# Fitting a nanobody to a STAS domain

The site on this STAS domain-containing protein from Spongiactinospora posed a mixed chemical problem. Acidic side chains lay on loops among aromatic and aliphatic ones, so a binder had to supply hydrogen bonds and nonpolar packing within a small space. All structures and binding effects described here came from computation, not from experiments.

Target sequence: MTEHPSDHAPRRMYGGPFLTVRLDHRDTIRSVLAVDGELDVATAPLLVSAMSKVATGGRRHLTVETGGLVFCDVAGARGLLAGQQRLADRGLTMELANVPGTVRRTLDLTGLLNSFRLVPD

Starting nanobody: EVQLVESGGGLVQTGGSLRLSCTASGSISLRYSSGWYRQVPGTQYELVAGISALGRLKYEDSVKGRFTISRDNAKNTLYLQMNSLKPEDTGMYYCAGPDVVKMRTSWGQGTQVTVSS

Here is the predicted structure of the unmutated complex.
Amino acid sequence: MTEHPSDHAPRRMYGGPFLTVRLDHRDTIRSVLAVDGELDVATAPLLVSAMSKVATGGRRHLTVETGGLVFCDVAGARGLLAGQQRLADRGLTMELANVPGTVRRTLDLTGLLNSFRLVPD
Amino acid sequence: EVQLVESGGGLVQTGGSLRLSCTASGSISLRYSSGWYRQVPGTQYELVAGISALGRLKYEDSVKGRFTISRDNAKNTLYLQMNSLKPEDTGMYYCAGPDVVKMRTSWGQGTQVTVSS
């Protein structure tokens, strides 16, 4: 029996192999979310979903480790911002760690750089 | 309404070739992470080939070296060149890419590929 993909929305079947997110609960108050690959309109939902899971987990602080990002466009940057706003709505703080130069330039050119707390590591 | 149209499927003999095309319209943009999926009857959907915004490629192991994904951003079109086809490649092939307005995956209706012995 053949089913059309739109009848059963597969979990991020396309775009998934191009972004990897990994969650590490550093301690009882801080989580680190390591993000590797390409952050764009196709992959941003994966990131937002992972950030939302942190918000329900009882931690107060999230570090998003971005050293592995090789690409981020406007939709990717908006996804980061949307996730930050969801965390803030639940009383959590967020910072971006090790933002690569190419990603930092995208955030700057789109006017979003000052929306994030950046840390060296 | 479907804004992705696949074409190029058909019946071929083992060892033959087909070239699939997928043209996106409206709010779907194949310049982002996009790909071809297939379903063999009685099985789950599987990624056949994907291409990222930067042009990085991913292939299912069984098609590596035989299939080639490519994209023409000016035409908003995704291609799959399928060579050395095997009966195991028989299935419905779907194009998938993001709707940049709705922020969701959009899928075509599919094109049938049938490889005879």
């Amino acid at each position: 029996m053949t089913e059309h993909p739109s009848d059963h929305a597969p979990r991020r079947m396309y775009g998934g192999p191009f972004l990897t997110v990994r969650l590490d609960h550093r301690d009882t108050i801080r989580s680190v979310l390591a993000v590797d690959g390409e952050l764009d309109v196709a992959t941003a939902p994966l990131l937002v979903s992972a950030m939302s899971k942190v918000a329900t987990g009882g931690r107060r602080h999230l570090t998003v480790e971005t050293g592995g990002l090789v690409f981020c466009d406007v939709a990717g940057a908006r996804g980061l911002l949307a996730g930050q706003q969801r965390l803030a709505d639940r009383g959590l703080t967020m910072e971006l760690a090790n933002v690569p130069g190419t990603v930092r330039r995208t955030l700057d050119l789109t006017g979003l750089l000052n929306s994030f707390r950046l840390v060296p590591d | 309404e479907v804004q992705l149209v696949e074409s190029g499927g058909g019946l071929v003999q083992t060892g033959g070739s087909l070239r699939l095309s997928c043209t996106a319209s409206g709010s779907i943009s194949l310049r982002y992470s996009s790909g071809w999926y297939r379903q063999v009857p009685g099985t789950q959907y599987e990624l056949v080939a994907g291409i990222s915004a930067l042009g990085r490629l991913k292939y299912e192991d069984s098609v590596k070296g035989r299939f080639t994904i490519s994209r023409d951003n000016a035409k908003n079109t995704l291609y799959l060149q399928m060579n050395s086809l095997k009966p195991e490649d028989t299935g419905m092939y779907y194009c998938a890419g993001p709707d940049v307005v709705k922020m969701r995956t959009s899928w075509g209706q599919g094109t049938q590929v049938t490889v005879s012995s």

Numbering runs sequentially along each chain, without an antibody scheme. Each step mutated the binder and was compared with the baseline, the best design up to that point.

## CDR1 and CDR3 near the target's V41

Step 1 made Y32V in CDR1, where the tyrosine had rested against the target's D40 and V41. Scored against the target, the variant showed a predicted gain in affinity and became the baseline. Valine kept both contacts, which suggested that a compact nonpolar group was enough here, although the contacts alone did not explain the gain.

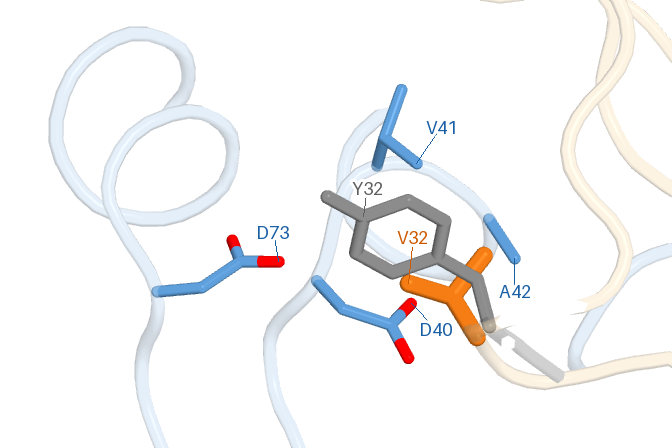
Y32V near the target's D40, V41, A42 and D73, with the old side chain gray, the new one orange and target residues blue. These views use one predicted model apiece and draw its polar contacts as dashes; only those that persist from model to model count as bonds in the text.

Step 2 made R104G in CDR3, where the arginine had no lasting contact with the target. Predicted affinity was roughly maintained, and the baseline stayed. Glycine found no partner either, so little seemed to depend on this side chain in this design.

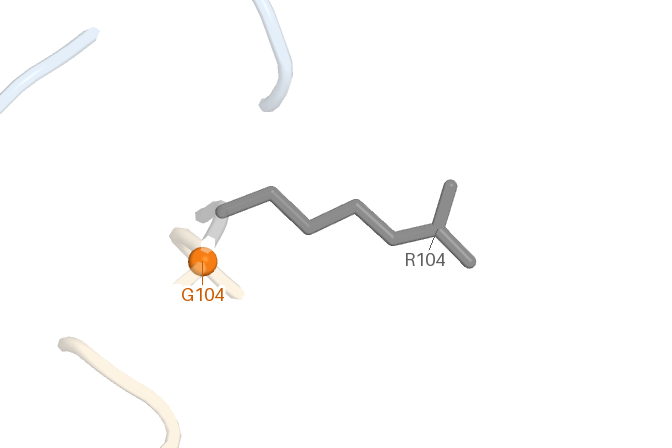
R104G, with no target residue near enough to be drawn.

## CDR2 and its neighbors at the target's F18 and E38

Step 3 made I51E in CDR2, replacing an isoleucine that only grazed the target's F18. Against the baseline, the variant was predicted to bind far more weakly and was dropped. Glutamate still grazed F18, but the binder's S33 lost its backbone hydrogen bond to the target's D40. This isoleucine usually faces the nanobody core, so a charge there may have disturbed the neighboring loops.

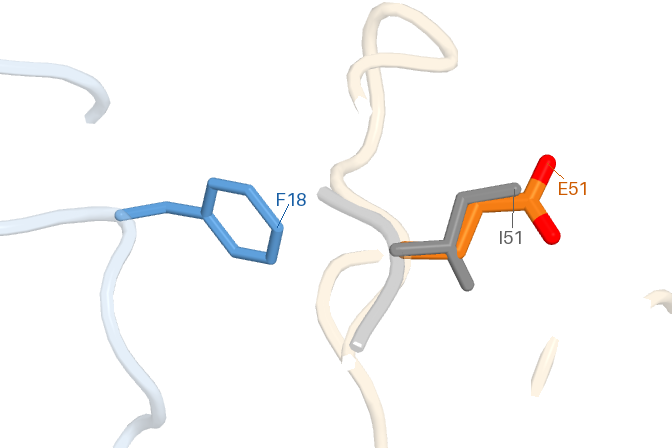
I51E beside the target's F18.

Step 4 combined G50L, I51F, L54W and P98K. G50 and I51 had brushed the target's F18, and P98 had lain against V41 and A42. L54 had packed on the target's E38 and F71, with its backbone hydrogen-bonded to E38. The prediction flagged a large affinity loss, and the set was discarded. No reliable binding pose emerged. Three bulkier residues may have crowded CDR2, but no single mutation could be blamed.

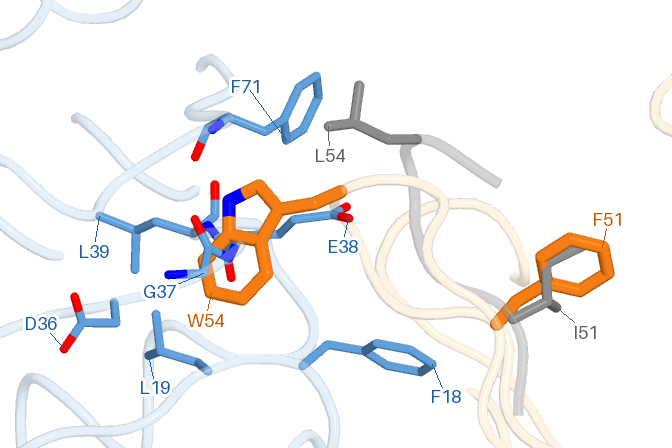
L54W and I51F, laid onto the baseline's pose, near the target's F18, E38 and F71.

Step 5 combined V32M, S33L, A53S and L54M. V32 had touched the target's D40 and V41, while S33 had hydrogen-bonded to D40 through both side chain and backbone. A53 and L54 had each offered a backbone hydrogen bond to E38 and packed against F71. The variant scored a large predicted loss in affinity and was set aside. Its placement on the target was uncertain. Leucine could not replace the hydroxyl of S33, one plausible cause among several.

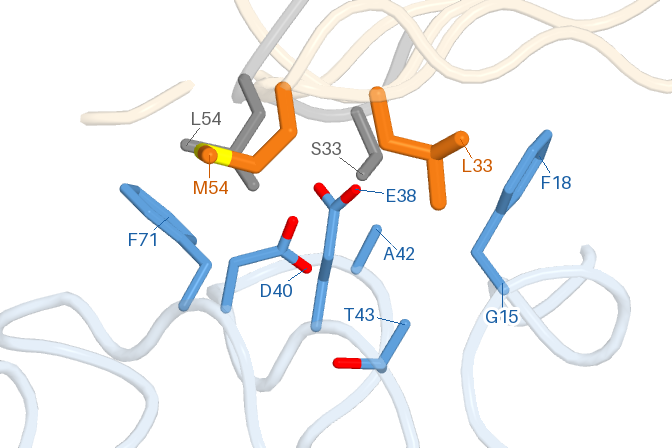
S33L and L54M near the target's F18, E38, D40 and F71.

Step 6 made S52Y, where the serine had touched the target's F18 and hydrogen-bonded to E38. Computed affinity decreased sharply, leaving the baseline in place, and the model could not settle on a pose. Tyrosine also has a hydroxyl, but carries it beyond a large ring that probably did not fit between those two partners.

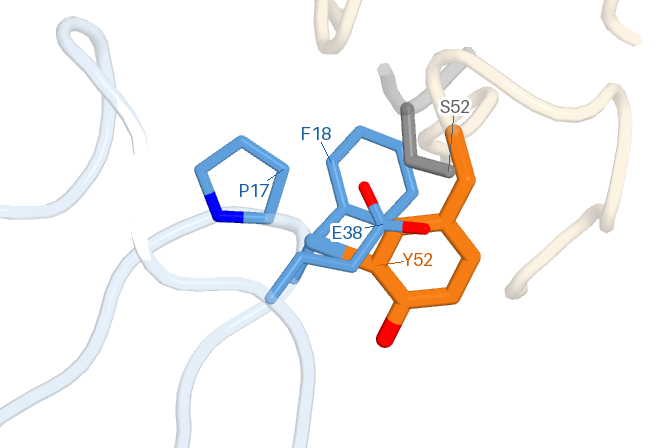
S52Y beside the target's P17, F18 and E38.

Step 7 combined G50T, L54A, R56H and P98G. G50 had skimmed the target's F18, L54 had engaged E38 and F71, R56 had formed a salt bridge with E38, and P98 had covered V41 and A42. The variant was expected to bind much more weakly than the baseline and was not kept. It had no dependable pose. A shorter side chain at 54 and a mostly neutral histidine at 56 could both have weakened the hold on E38.

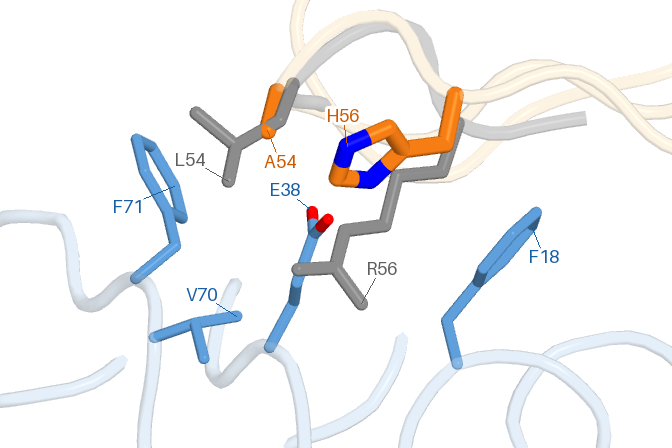
L54A and R56H near the target's F18, E38, V70 and F71.

Step 8 combined V32T, S52I, L54V and R56F. V32 had sat against the target's D40 and V41, and the other three had surrounded E38, with S52 also reaching F18 and L54 reaching F71. The model flagged a steep affinity loss, so the baseline held. No convincing complex formed. Removing both a hydroxyl and a positive charge likely left the carboxylate poorly paired, though the mutations were not tested separately.

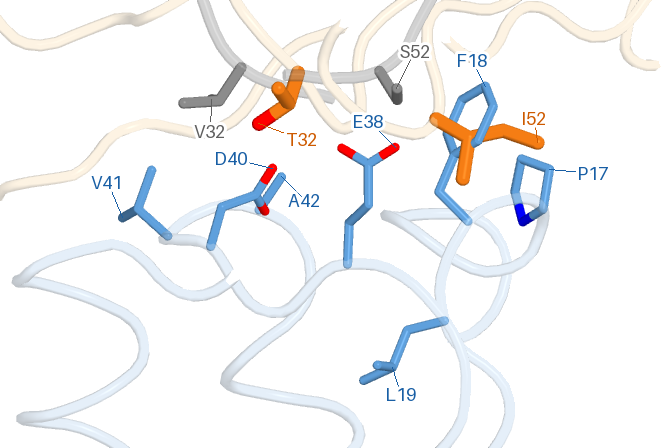
S52I and V32T, laid onto the baseline's pose, near the target's F18, E38, D40 and V41.

## The surface around the target's D40 and A42

Step 9 combined A53S, P98G, M103F and T105L. A53 had contacted the target's E38 and F71. In CDR3, P98 had leaned on V41 and A42, M103 on V41, and T105 on Y14. The variant scored a predicted gain in affinity, and all four mutations entered the baseline.

S53 kept the old contacts and added a hydrogen bond to the target's D40. F103 reached beyond V41 to the helical residues A44 and G79, L105 covered A42 as well as Y14, and G98 only skimmed V41. An extra polar bond and broader nonpolar packing could both have helped, but this step did not separate their effects.

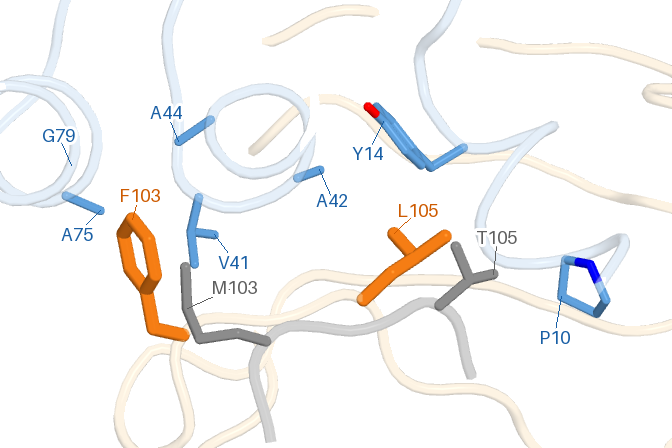
M103F and T105L near the target's Y14, V41, A42, A44 and G79.

Step 10 made S33Q, replacing the serine that hydrogen-bonded to the target's D40. Predicted affinity decreased steeply, and serine was retained. Glutamine lay against F18 and A42 instead. The binder's V32 lost D40 and its F103 lost V41, while R56 picked up F18 and F103 picked up R78. Glutamine can donate hydrogen bonds, but it was probably too long to make them where serine had.

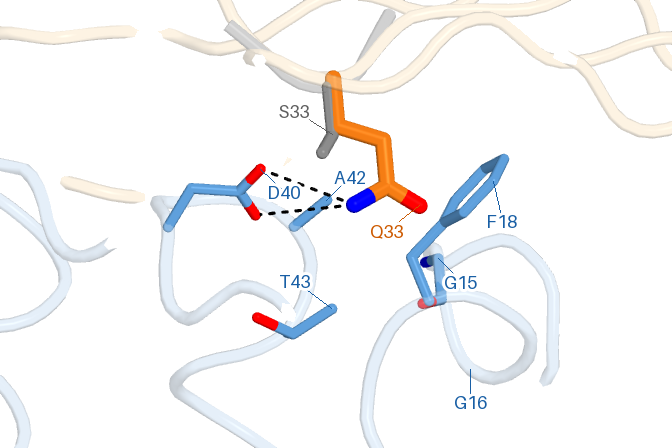
S33Q near the target's F18, D40, A42 and T43.

Step 11 combined S33K, S53N, D99L and L105V. Both serines had hydrogen-bonded to the target's D40, with S53 also contacting E38 and F71. D99 had grazed V41, and L105 had covered Y14 and A42. The variant was predicted to bind far more weakly and was abandoned. With no trustworthy pose, the cause remained open, though lengthening both partners of D40 may have spoiled their geometry despite lysine's complementary charge.

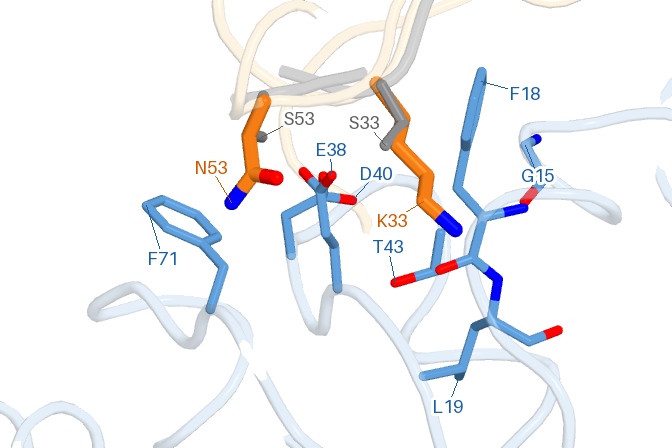
S33K and S53N, laid onto the baseline's pose, near the target's F18, E38, D40 and F71.

Step 12 made K58W, where the lysine had stretched along the target's P17 and F18. The prediction flagged little or no effect on affinity, so lysine stayed. Tryptophan touched the same pair, suggesting that this position needed nonpolar surface more than charge. Elsewhere, the binder's F103 traded V41 and A44 for R78, and its V32 lost D40.

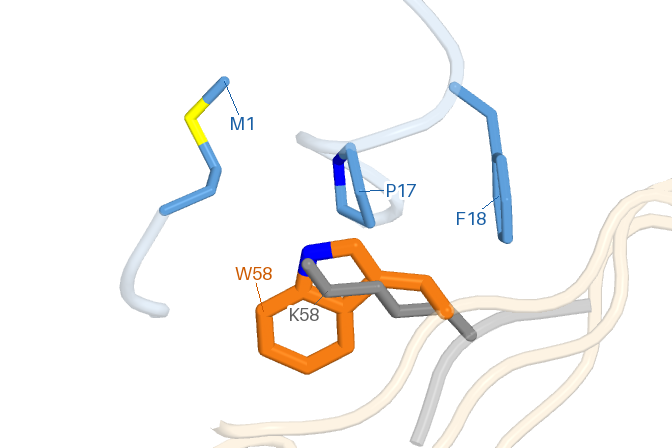
K58W near the target's M1, P17 and F18.

## CDR3 and the adjoining loops around the target's V41

Step 13 made R104G again, in a baseline where the arginine brushed the target's V41. The variant scored a predicted gain in affinity and became the baseline. Glycine lightly touched V41 and P45, while the binder's F103 left V41. These small shifts did not explain the gain. Since the same mutation had been neutral in step 2, its value probably depended on the changes adopted in between, perhaps by letting the altered CDR3 settle.

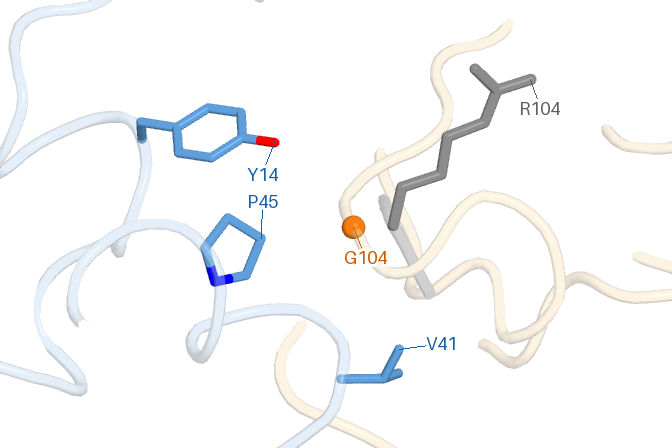
R104G near the target's Y14, V41 and P45.

Step 14 made D99L, replacing an aspartate that had only faint contact with the target's V41. Modelled affinity decreased greatly, and the mutation was rejected. Leucine made no closer contact, and the binder's V100 lost its packing on V41. The aspartate may have supported the shape of CDR3.

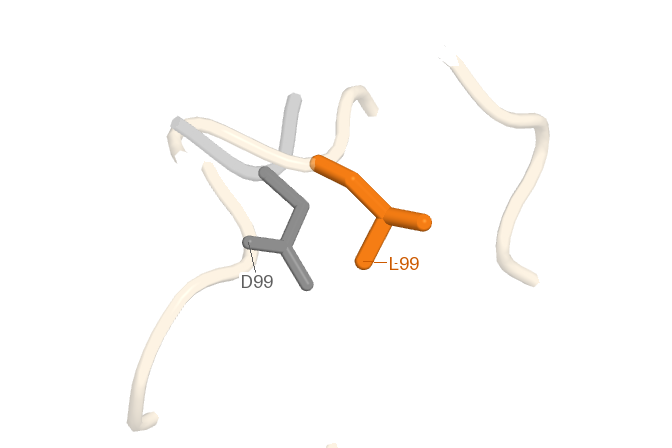
D99L, with no target residue within drawing range.

Step 15 made S53L, where the serine had hydrogen-bonded to the target's D40 and, through its backbone, to E38, while touching F71. The variant was expected to bind much more weakly, so the baseline was unchanged. Leucine kept the E38 and F71 contacts but lost the bond to D40. Alanine had served here earlier without that bond, so greasy bulk beside the carboxylate probably added to the cost.

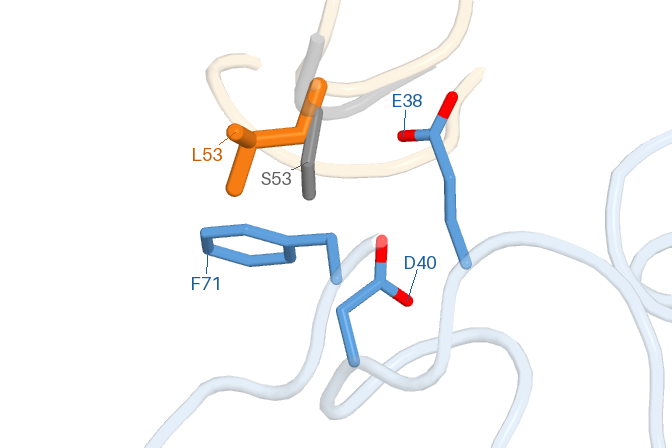
S53L beside the target's E38, D40 and F71.

Step 16 combined V32Y, G55D, G98P and L105I. V32 had touched the target's D40 and V41, G55 had no stable partner, G98 had skimmed V41 and A42, and L105 had rested on Y14 and A42. The model flagged a large affinity loss, and none was carried forward. Y32 touched only V41, D55 found no partner, P98 pressed on V41 and A42, and I105 kept leucine's contacts. The binder's L54 lost its backbone bond to E38, hinting at a disturbed CDR2, but the cause was not isolated.

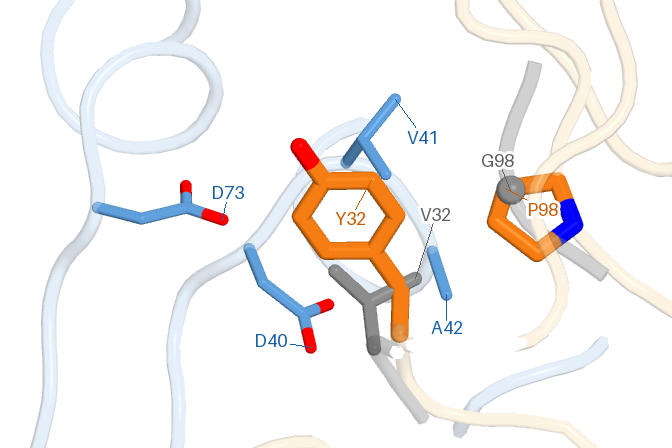
V32Y and G98P near the target's D40, V41, A42 and D73.

Step 17 made G98P alone, replacing the glycine that lightly touched the target's V41 and A42. The variant scored a large predicted loss in affinity, and glycine stayed. Proline packed on both residues, and the binder's L105 and W107 gained contact with M13, yet F103 lost G79. Proline had been tolerated in the starting loop, so its rigidity probably conflicted with the remodelled CDR3. Added contacts did not guarantee a better design.

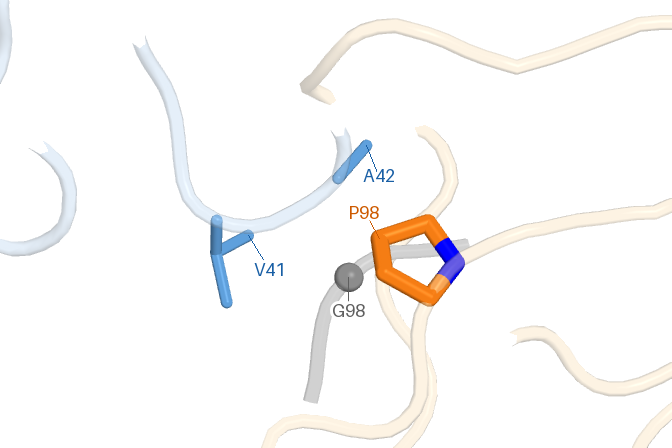
G98P beside the target's V41 and A42.

## The whole interface

The best design came from step 13 and carried Y32V, A53S, P98G, M103F, R104G and T105L. It was predicted to bind far better than the starting nanobody, with a confidently modelled interface.

Final nanobody: EVQLVESGGGLVQTGGSLRLSCTASGSISLRVSSGWYRQVPGTQYELVAGISSLGRLKYEDSVKGRFTISRDNAKNTLYLQMNSLKPEDTGMYYCAGGDVVKFGLSWGQGTQVTVSS

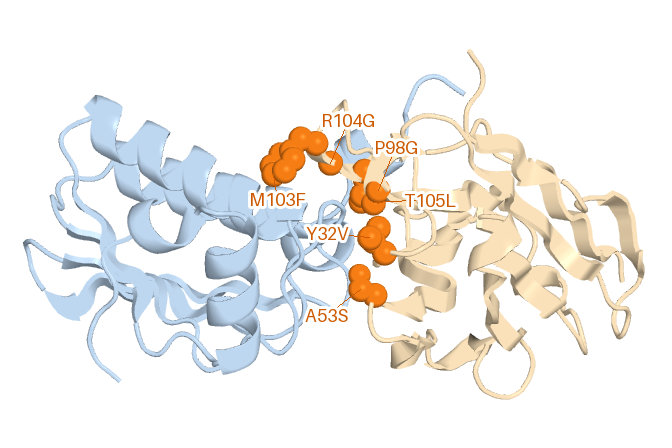
The final complex, with the target pale blue, the binder pale orange and the side chains that differ from the start as orange spheres.

The predictions favored small hydroxyl side chains facing the target's two acids: binder serines at 33 and 53 for D40, and at 52 for E38. The target's E38 also received a salt bridge from R56 and backbone hydrogen bonds from S53 and L54.

Around this polar center, the models favored nonpolar packing. The binder's V32 and V100 met V41, L54 met F71, L105 met Y14 and A42, and F103 lay against A44, V48 and G79. Either lysine or tryptophan at 58 could cover P17 and F18, while framework residues Y45, Y94 and W107 met the target's N-terminus. With this CDR3, glycine was preferred at 98 and 104.

The predictions argued against larger side chains at binder positions 33, 52 and 53, and against restoring proline at 98. They also disfavored a negative charge at 51 and leucine in place of D99, although both positions hardly touched the target.